Interviewer: What surface does this minibinder cover on its target, a Uma2 family endonuclease from Nocardia amikacinitolerans? Here are the sequences.

Target: MMVETDVDVRLSDVPLSLRRPDVVVYRCLDDDSKLYADDSVLVVEIVSPDSSHHTDTVEKKAAYAVAGIPVYLIVFLTEAGDGIGQIEEYRLSEGRYHLVGLHTRRLTLDVPIPVDIAFGDLTTA

Starting binder: MKIKQKISKDFSISANLPKKGTATVEIETKDKKITYEFPASKKASASAVLAIALAAKLAMKQKGIKKRIKIKIKN

Structure prediction before any mutation:
């Protein structure tokens, strides 16, 4: 598995659709291969509490669901923007994301990869 | 396995992820140094790699920096 920041993920070839998630987890690829949604097991979007990102977040969520990415995390920053306030965990079922977890002090996942991260460990004073 | 990446003058990541023993991850910004120490395992390695990516993204967003970080999770 690979973890990469700010890389283009191809959601479709025709019509061409690309999104650049904040973080993507995907299966290992050949060096010159393009990264597709089918290669991706988890995408993460980091949003501030400011309202300007709401429409873009809704559009991205829908695009990732249509592309078939199995797990999607929305990371909400604190009001100060210096850390993680909460994480919403979505899993894909029947072409739609369903909220399966609201994480408030730490992120724990078993799927698609085992994760246990305390929010306090990621503060950027 | 060892990782060392200088993302900017004031932002660096280093990690030592051995097959056995203690794994360490250090994220250093201008004002802050974050250190993880945990037993080496598949779960610990995946958590460490994702934590590195998230911490880097948080720090980069504060500084208006967009740099690509790519890390392999080893079995």
């Amino acid at each position: 598995m690979m973890v990469e920041t700010d890389v283009d993920v191809r959601l479709s070839d025709v019509p061409l659709s690309l999104r650049r998630p904040d973080v993507v987890v995907y299966r290992c690829l050949d060096d010159d291969s393009k990264l597709y949604a089918d290669d991706s097991v988890l995408v993460v979007e980091i949003v501030s509490p400011d309202s300007s990102h709401h429409t873009d977040t809704v559009e991205k969520k829908a695009a990732y669901a249509v592309a078939g990415i199995p797990v999607y995390l929305i990371v909400f920053l604190t009001e100060a923007g210096d850390g993680i306030g909460q994480i919403e965990e979505y899993r894909l079922s029947e072409g739609r994301y369903h909220l399966v977890g609201l994480h408030t002090r730490r992120l724990t996942l078993d799927v698609p990869i085992p994760v246990d991260i305390a929010f306090g460990d990621l503060t950027t004073a | 396995m060892k990782i060392k990446q200088k993302i900017s003058k004031d932002f660096s990541i280093s990690a030592n992820l051995p097959k056995k023993g203690t794994a360490t991850v250090e994220i250093e910004t201008k004002d802050k140094k974050i250190t993880y120490e945990f037993p080496a395992s598949k779960k610990a390695s995946a958590s460490a790699v994702l934590a590195i990516a998230l911490a880097a993204k948080l720090a980069m967003k504060q500084k208006g920096i967009k740099k690509r970080i790519k890390i392999k999770i080893k079995n």

Designer: It covers a largely hydrophobic patch with acidic residues at the rim. The binder's helix lies across target Val23, Ile46, Ile117 and Leu122, while its fifth strand pairs with the target's N-terminal strand. Every structure and binding outcome discussed here is computed rather than measured.

Interviewer: Each mutant is compared with the parent sequence, meaning the best binder so far. What does leucine in place of Ile69 do?

Designer: It is predicted to be neutral, so the parent sequence stays. Both residues hydrogen-bond to target Thr5 through the backbone of the pairing strand.

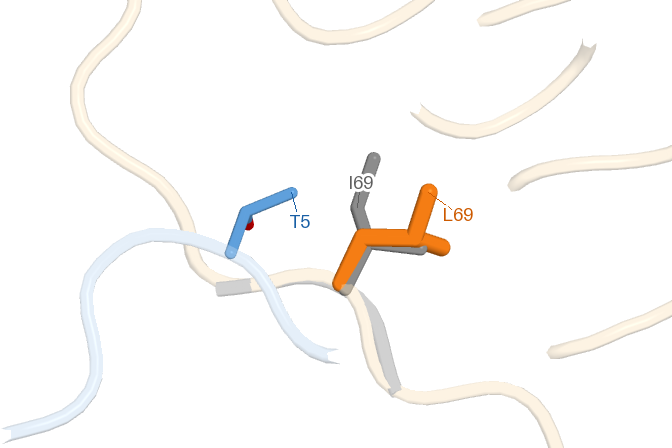
Leucine (orange) in place of Ile69 (gray), with target Thr5 in blue. The close-ups each come from a single predicted structure, whose polar contacts are dashed; the discussion ignores those that don't recur across predictions.

Interviewer: And alanine in place of Leu54?

Designer: Predicted binding is weaker. This helix leucine rests against target Leu122, and alanine probably leaves a hydrophobic gap, though the mutant cannot be placed reliably on the target.

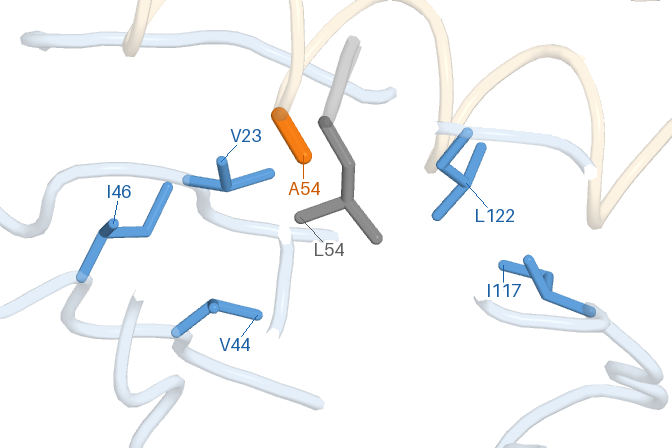
Alanine in place of Leu54, with target Val23, Val44, Ile46, Ile117 and Leu122.

Interviewer: What about tyrosine in place of Ile73?

Designer: That is predicted to be beneficial, and it carries forward. At the strand's end, tyrosine keeps the backbone bond to target Met1 and the packing against Met1 and Val3. Its ring may cover them better, but the contacts alone don't explain the gain.

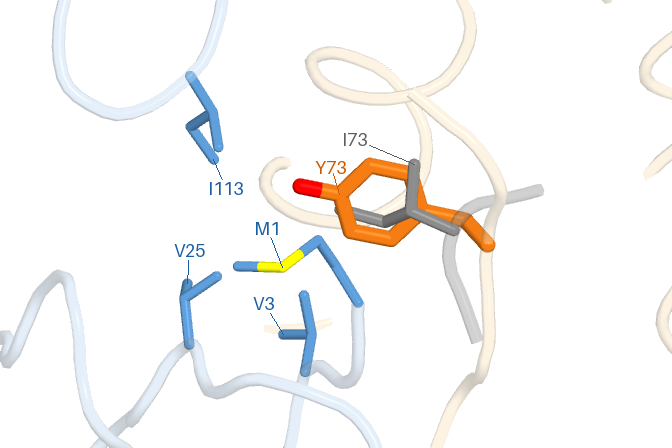
Tyrosine in place of Ile73, with target Met1, Val3, Val25 and Ile113.

Interviewer: Alanine in place of Val49, together with leucine in place of Lys61?

Designer: Predicted binding is about the same, and neither is kept. Alanine still meets target Val3. Leucine gives up a salt bridge to target Asp22 and only grazes Ile46 and Leu77, suggesting that bridge is dispensable.

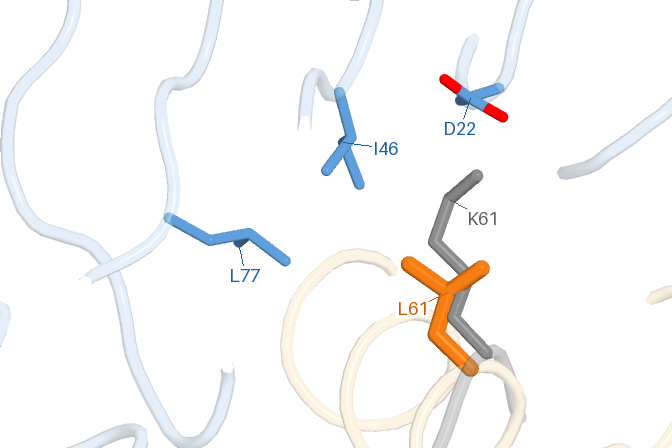
Leucine in place of Lys61, with target Asp22, Ile46 and Leu77.

Interviewer: How does tyrosine in place of Ala55 fare?

Designer: It is predicted to stabilize the complex and joins the parent sequence. Alanine scarcely reaches target Leu122 from the helix, whereas tyrosine lies against both Leu122 and Thr124, plausibly filling unused space.

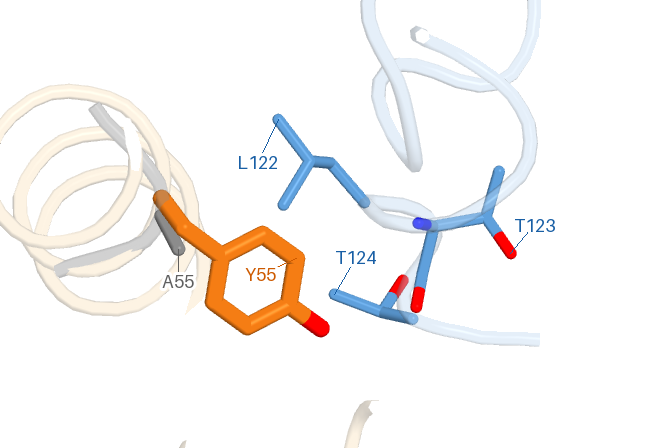
Tyrosine in place of Ala55, with target Leu122, Thr123 and Thr124.

Interviewer: And tyrosine in place of Lys57?

Designer: This mutant is expected to be a weaker binder. Lysine forms salt bridges with target Asp6 and Asp22. Tyrosine hydrogen-bonds to Asp22 and touches Ile46, but that apparently cannot replace a positive charge between two acids.

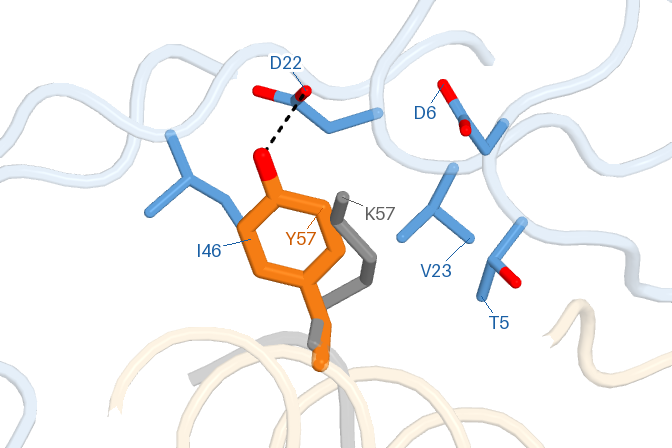
Tyrosine in place of Lys57, with target Thr5, Asp6, Asp22 and Ile46.

Interviewer: What about phenylalanine in place of Val49?

Designer: It is predicted to be deleterious. Either side chain contacts target Val3, but binder Lys72 loses target Cys28, and binder Lys61 loses its salt bridge. Since alanine is tolerated here in a double mutant, the ring may simply be too bulky.

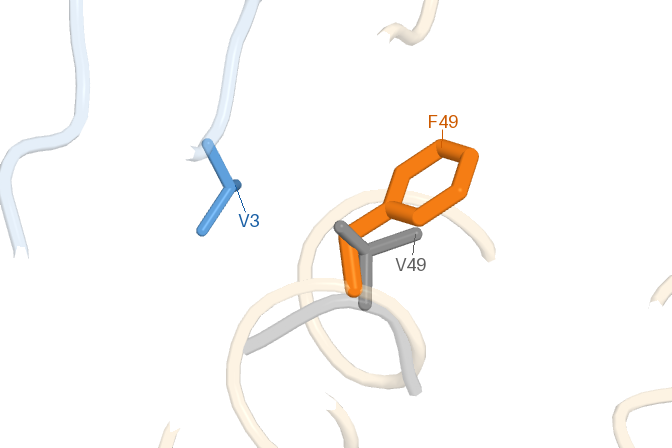
Phenylalanine in place of Val49, with target Val3.

Interviewer: Isoleucine in place of both Tyr36 and Leu58?

Designer: Predicted binding is much stronger, and both carry forward. On the binder's fourth strand, Ile36 settles against target Asp121, which tyrosine only brushes in the parent sequence. On the helix, Ile58 keeps target Leu77 and Gly83 and adds Asp82 and Ile84. Isoleucine's shape may fit better, but neither mutation can be credited alone.

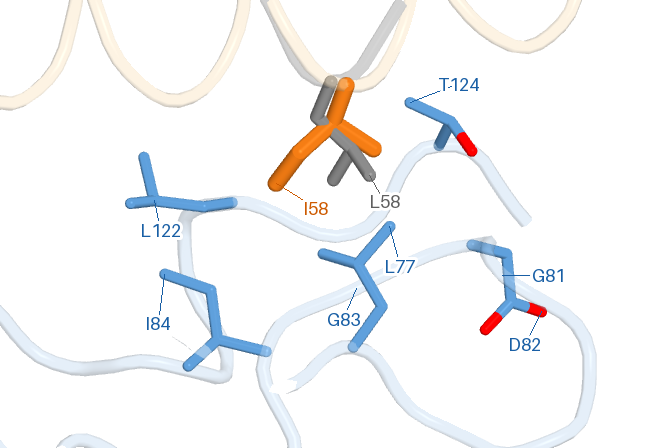
Isoleucine in place of Leu58, with target Leu77, Asp82, Gly83 and Ile84.

Interviewer: What does glutamine in place of Ala51 do?

Designer: It is predicted to destabilize the complex greatly. Both residues touch target Ile117, but binder Ala53 loses target Val23 and binder Ile36 loses target Asp121. A longer, polar side chain on this hydrophobic face probably shifts the helix.

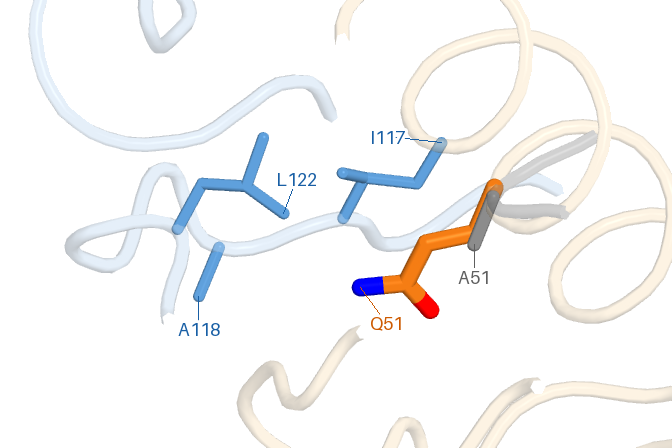
Glutamine in place of Ala51, with target Ile117, Ala118 and Leu122.

Interviewer: Suppose glutamine in place of Ala51 comes with alanine in place of Ser8 and glutamate in place of Lys74?

Designer: Again, predicted binding is far weaker. Positions 8 and 74 make no consistent target contact before or after, while binder Leu54 loses target Leu122 and binder Tyr55 loses target Thr124. Glutamine is the likely cause, given its effect alone.

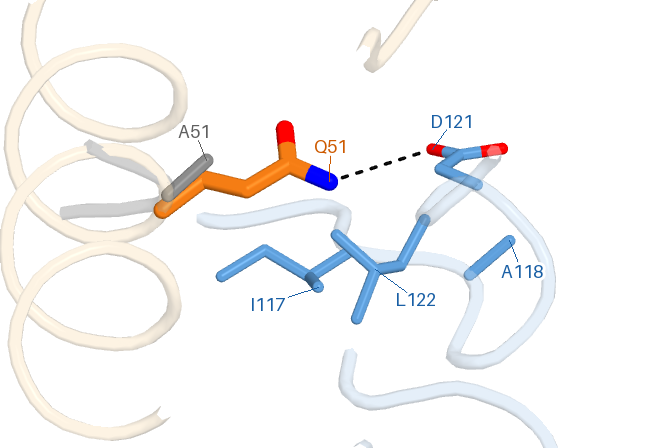
Glutamine in place of Ala51, with target Ile117, Ala118, Asp121 and Leu122.

Interviewer: And arginine in place of Lys70?

Designer: The mutation is predicted to be neutral and is not kept. Arginine retains the packing against target Met2 and Glu4 and adds a salt bridge to Glu4, perhaps worth little because water competes for those charges.

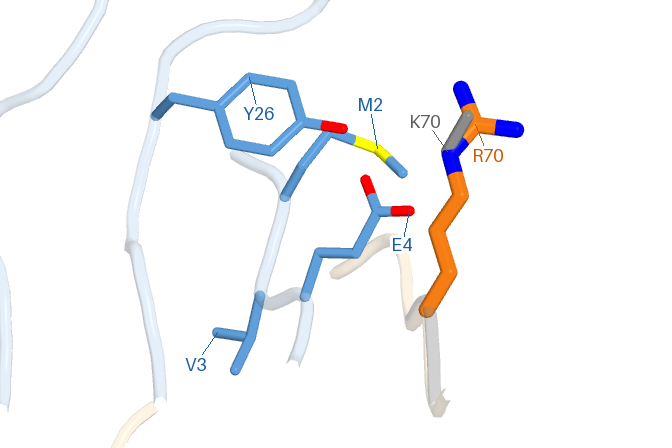
Arginine in place of Lys70, with target Met2, Val3, Glu4 and Tyr26.

Interviewer: What about lysine in place of Ile34, leucine in place of Ile69 and arginine in place of Lys70?

Designer: This mutant is expected to be a stronger binder and becomes the parent sequence. Where Ile34 hardly reaches target Asp121, lysine lies against it and hydrogen-bonds to the backbones of Asp121 and Thr123. Leu69 adds packing against target Thr5, and Arg70 keeps lysine's contacts. Those two are neutral singly, which points to Lys34, though it is never isolated.

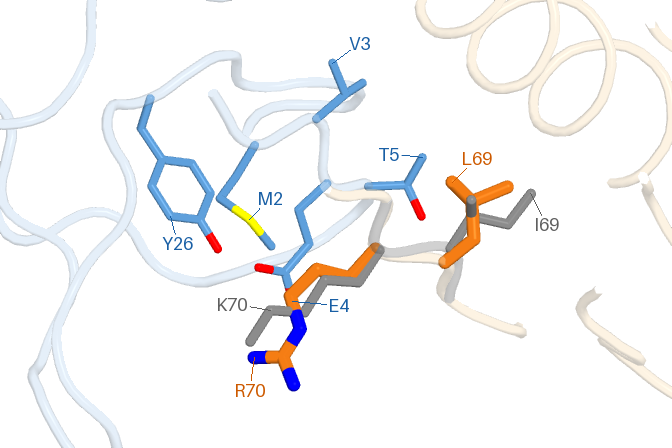
Arginine in place of Lys70 and leucine in place of Ile69, with target Met2, Glu4 and Thr5.

Interviewer: Glutamate in place of Lys72?

Designer: Predicted binding is essentially unchanged, so lysine stays. Either residue rests against target Met2 and Cys28, suggesting charge matters little here. Binder Lys61 and Arg70 gain salt bridges without evident benefit.

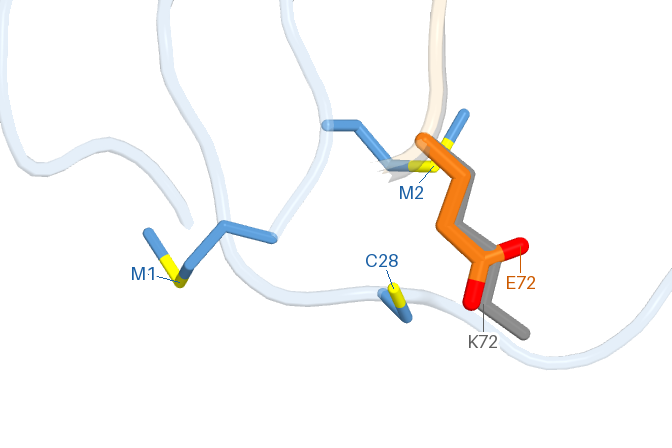
Glutamate in place of Lys72, with target Met1, Met2 and Cys28.

Interviewer: How does serine in place of Leu69 fare?

Designer: It is predicted to be strongly deleterious. Leucine's packing and backbone bonds with target Thr5 give way to a glancing contact. A sizeable hydrophobic side chain may be needed to hold this end of the strand in position.

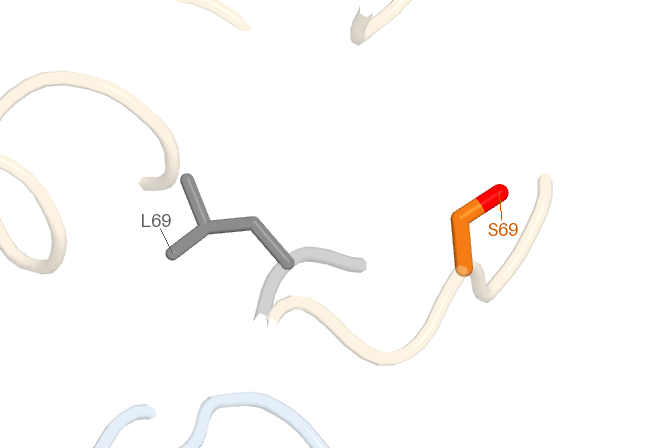
Serine in place of Leu69, with the parent binder overlaid on the mutant's pose.

Interviewer: Leucine in place of Ser47, glutamine in place of Ala53 and isoleucine in place of Arg70?

Designer: Together they are predicted to destabilize the complex severely. In the parent sequence, Ser47 hydrogen-bonds to the backbone of target Asp116, Ala53 meets target Val23, and Arg70 meets target Met2 and Glu4. Enlarging two small helix residues could crowd the interface, but the mutant's placement is too uncertain to tell, and no mutation can be singled out.

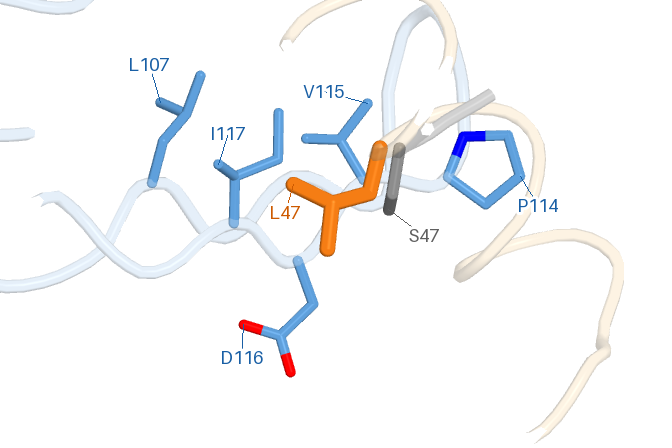
Leucine in place of Ser47, overlaid on the parent's pose, with target Leu107, Val115, Asp116 and Ile117.

Interviewer: And lysine in place of Leu69?

Designer: That is expected to be a much weaker binder. Lysine only skims target Thr5 and Asp6, and binder Ile71 now pairs with Thr5, suggesting the strand slips. As with serine, losing the hydrophobic side chain seems to unseat it.

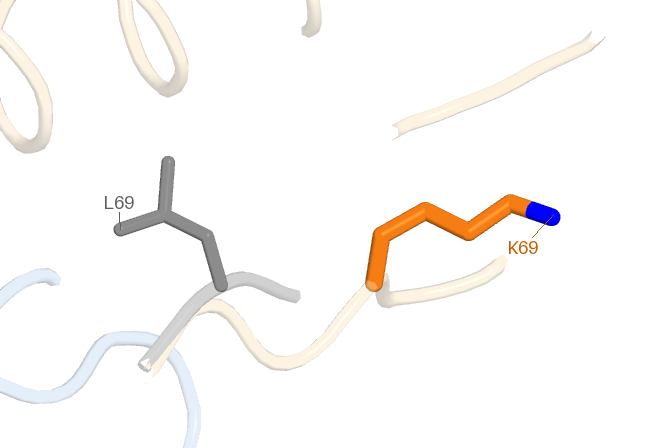
Lysine in place of Leu69, with the parent binder overlaid on the mutant's pose.

Interviewer: Which design comes out best overall?

Designer: The one carrying Lys34, Ile36, Tyr55, Ile58, Leu69, Arg70 and Tyr73. Its predicted binding is far stronger than the starting binder's, and its interface is modelled with confidence.

Final binder: MKIKQKISKDFSISANLPKKGTATVEIETKDKKKTIEFPASKKASASAVLAIALYAKIAMKQKGIKKRLRIKYKN

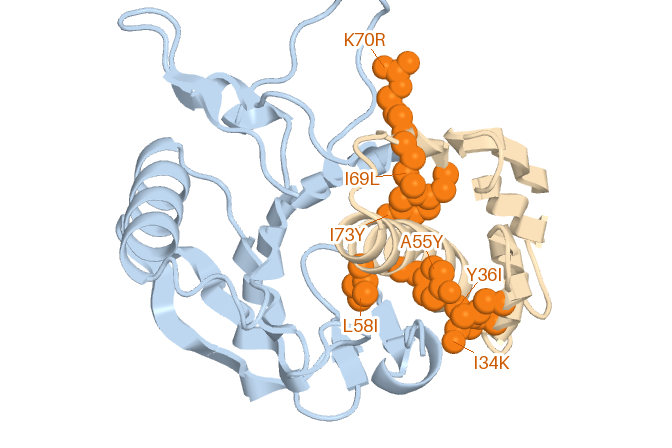
The final complex, with the target pale blue, the binder pale orange and side chains that differ from the start as orange spheres.

Interviewer: So what does this target want from a binder?

Designer: The predictions favor a paired strand beside a closely fitting helix. On the strand, binder positions 69, 71 and 73 make backbone bonds to target Thr5, Val3 and Met1, with leucine or isoleucine preferred at 69 and tyrosine at 73. On the helix, they favor small residues at 47, 49, 51 and 53, leucine at 54, tyrosine at 55, and lysine at 57 to meet the target's two aspartates. Isoleucines at 36 and 58 and a hydrogen-bonding lysine at 34 also look favorable, though these, like 47 and 53, are judged only in combinations.

They argue against serine or lysine at 69, a bulky ring at 49, glutamine at 51, shrinking Leu54 or trading Lys57's charge for a ring. Extra salt bridges from binder positions 61 and 70 are predicted to add little.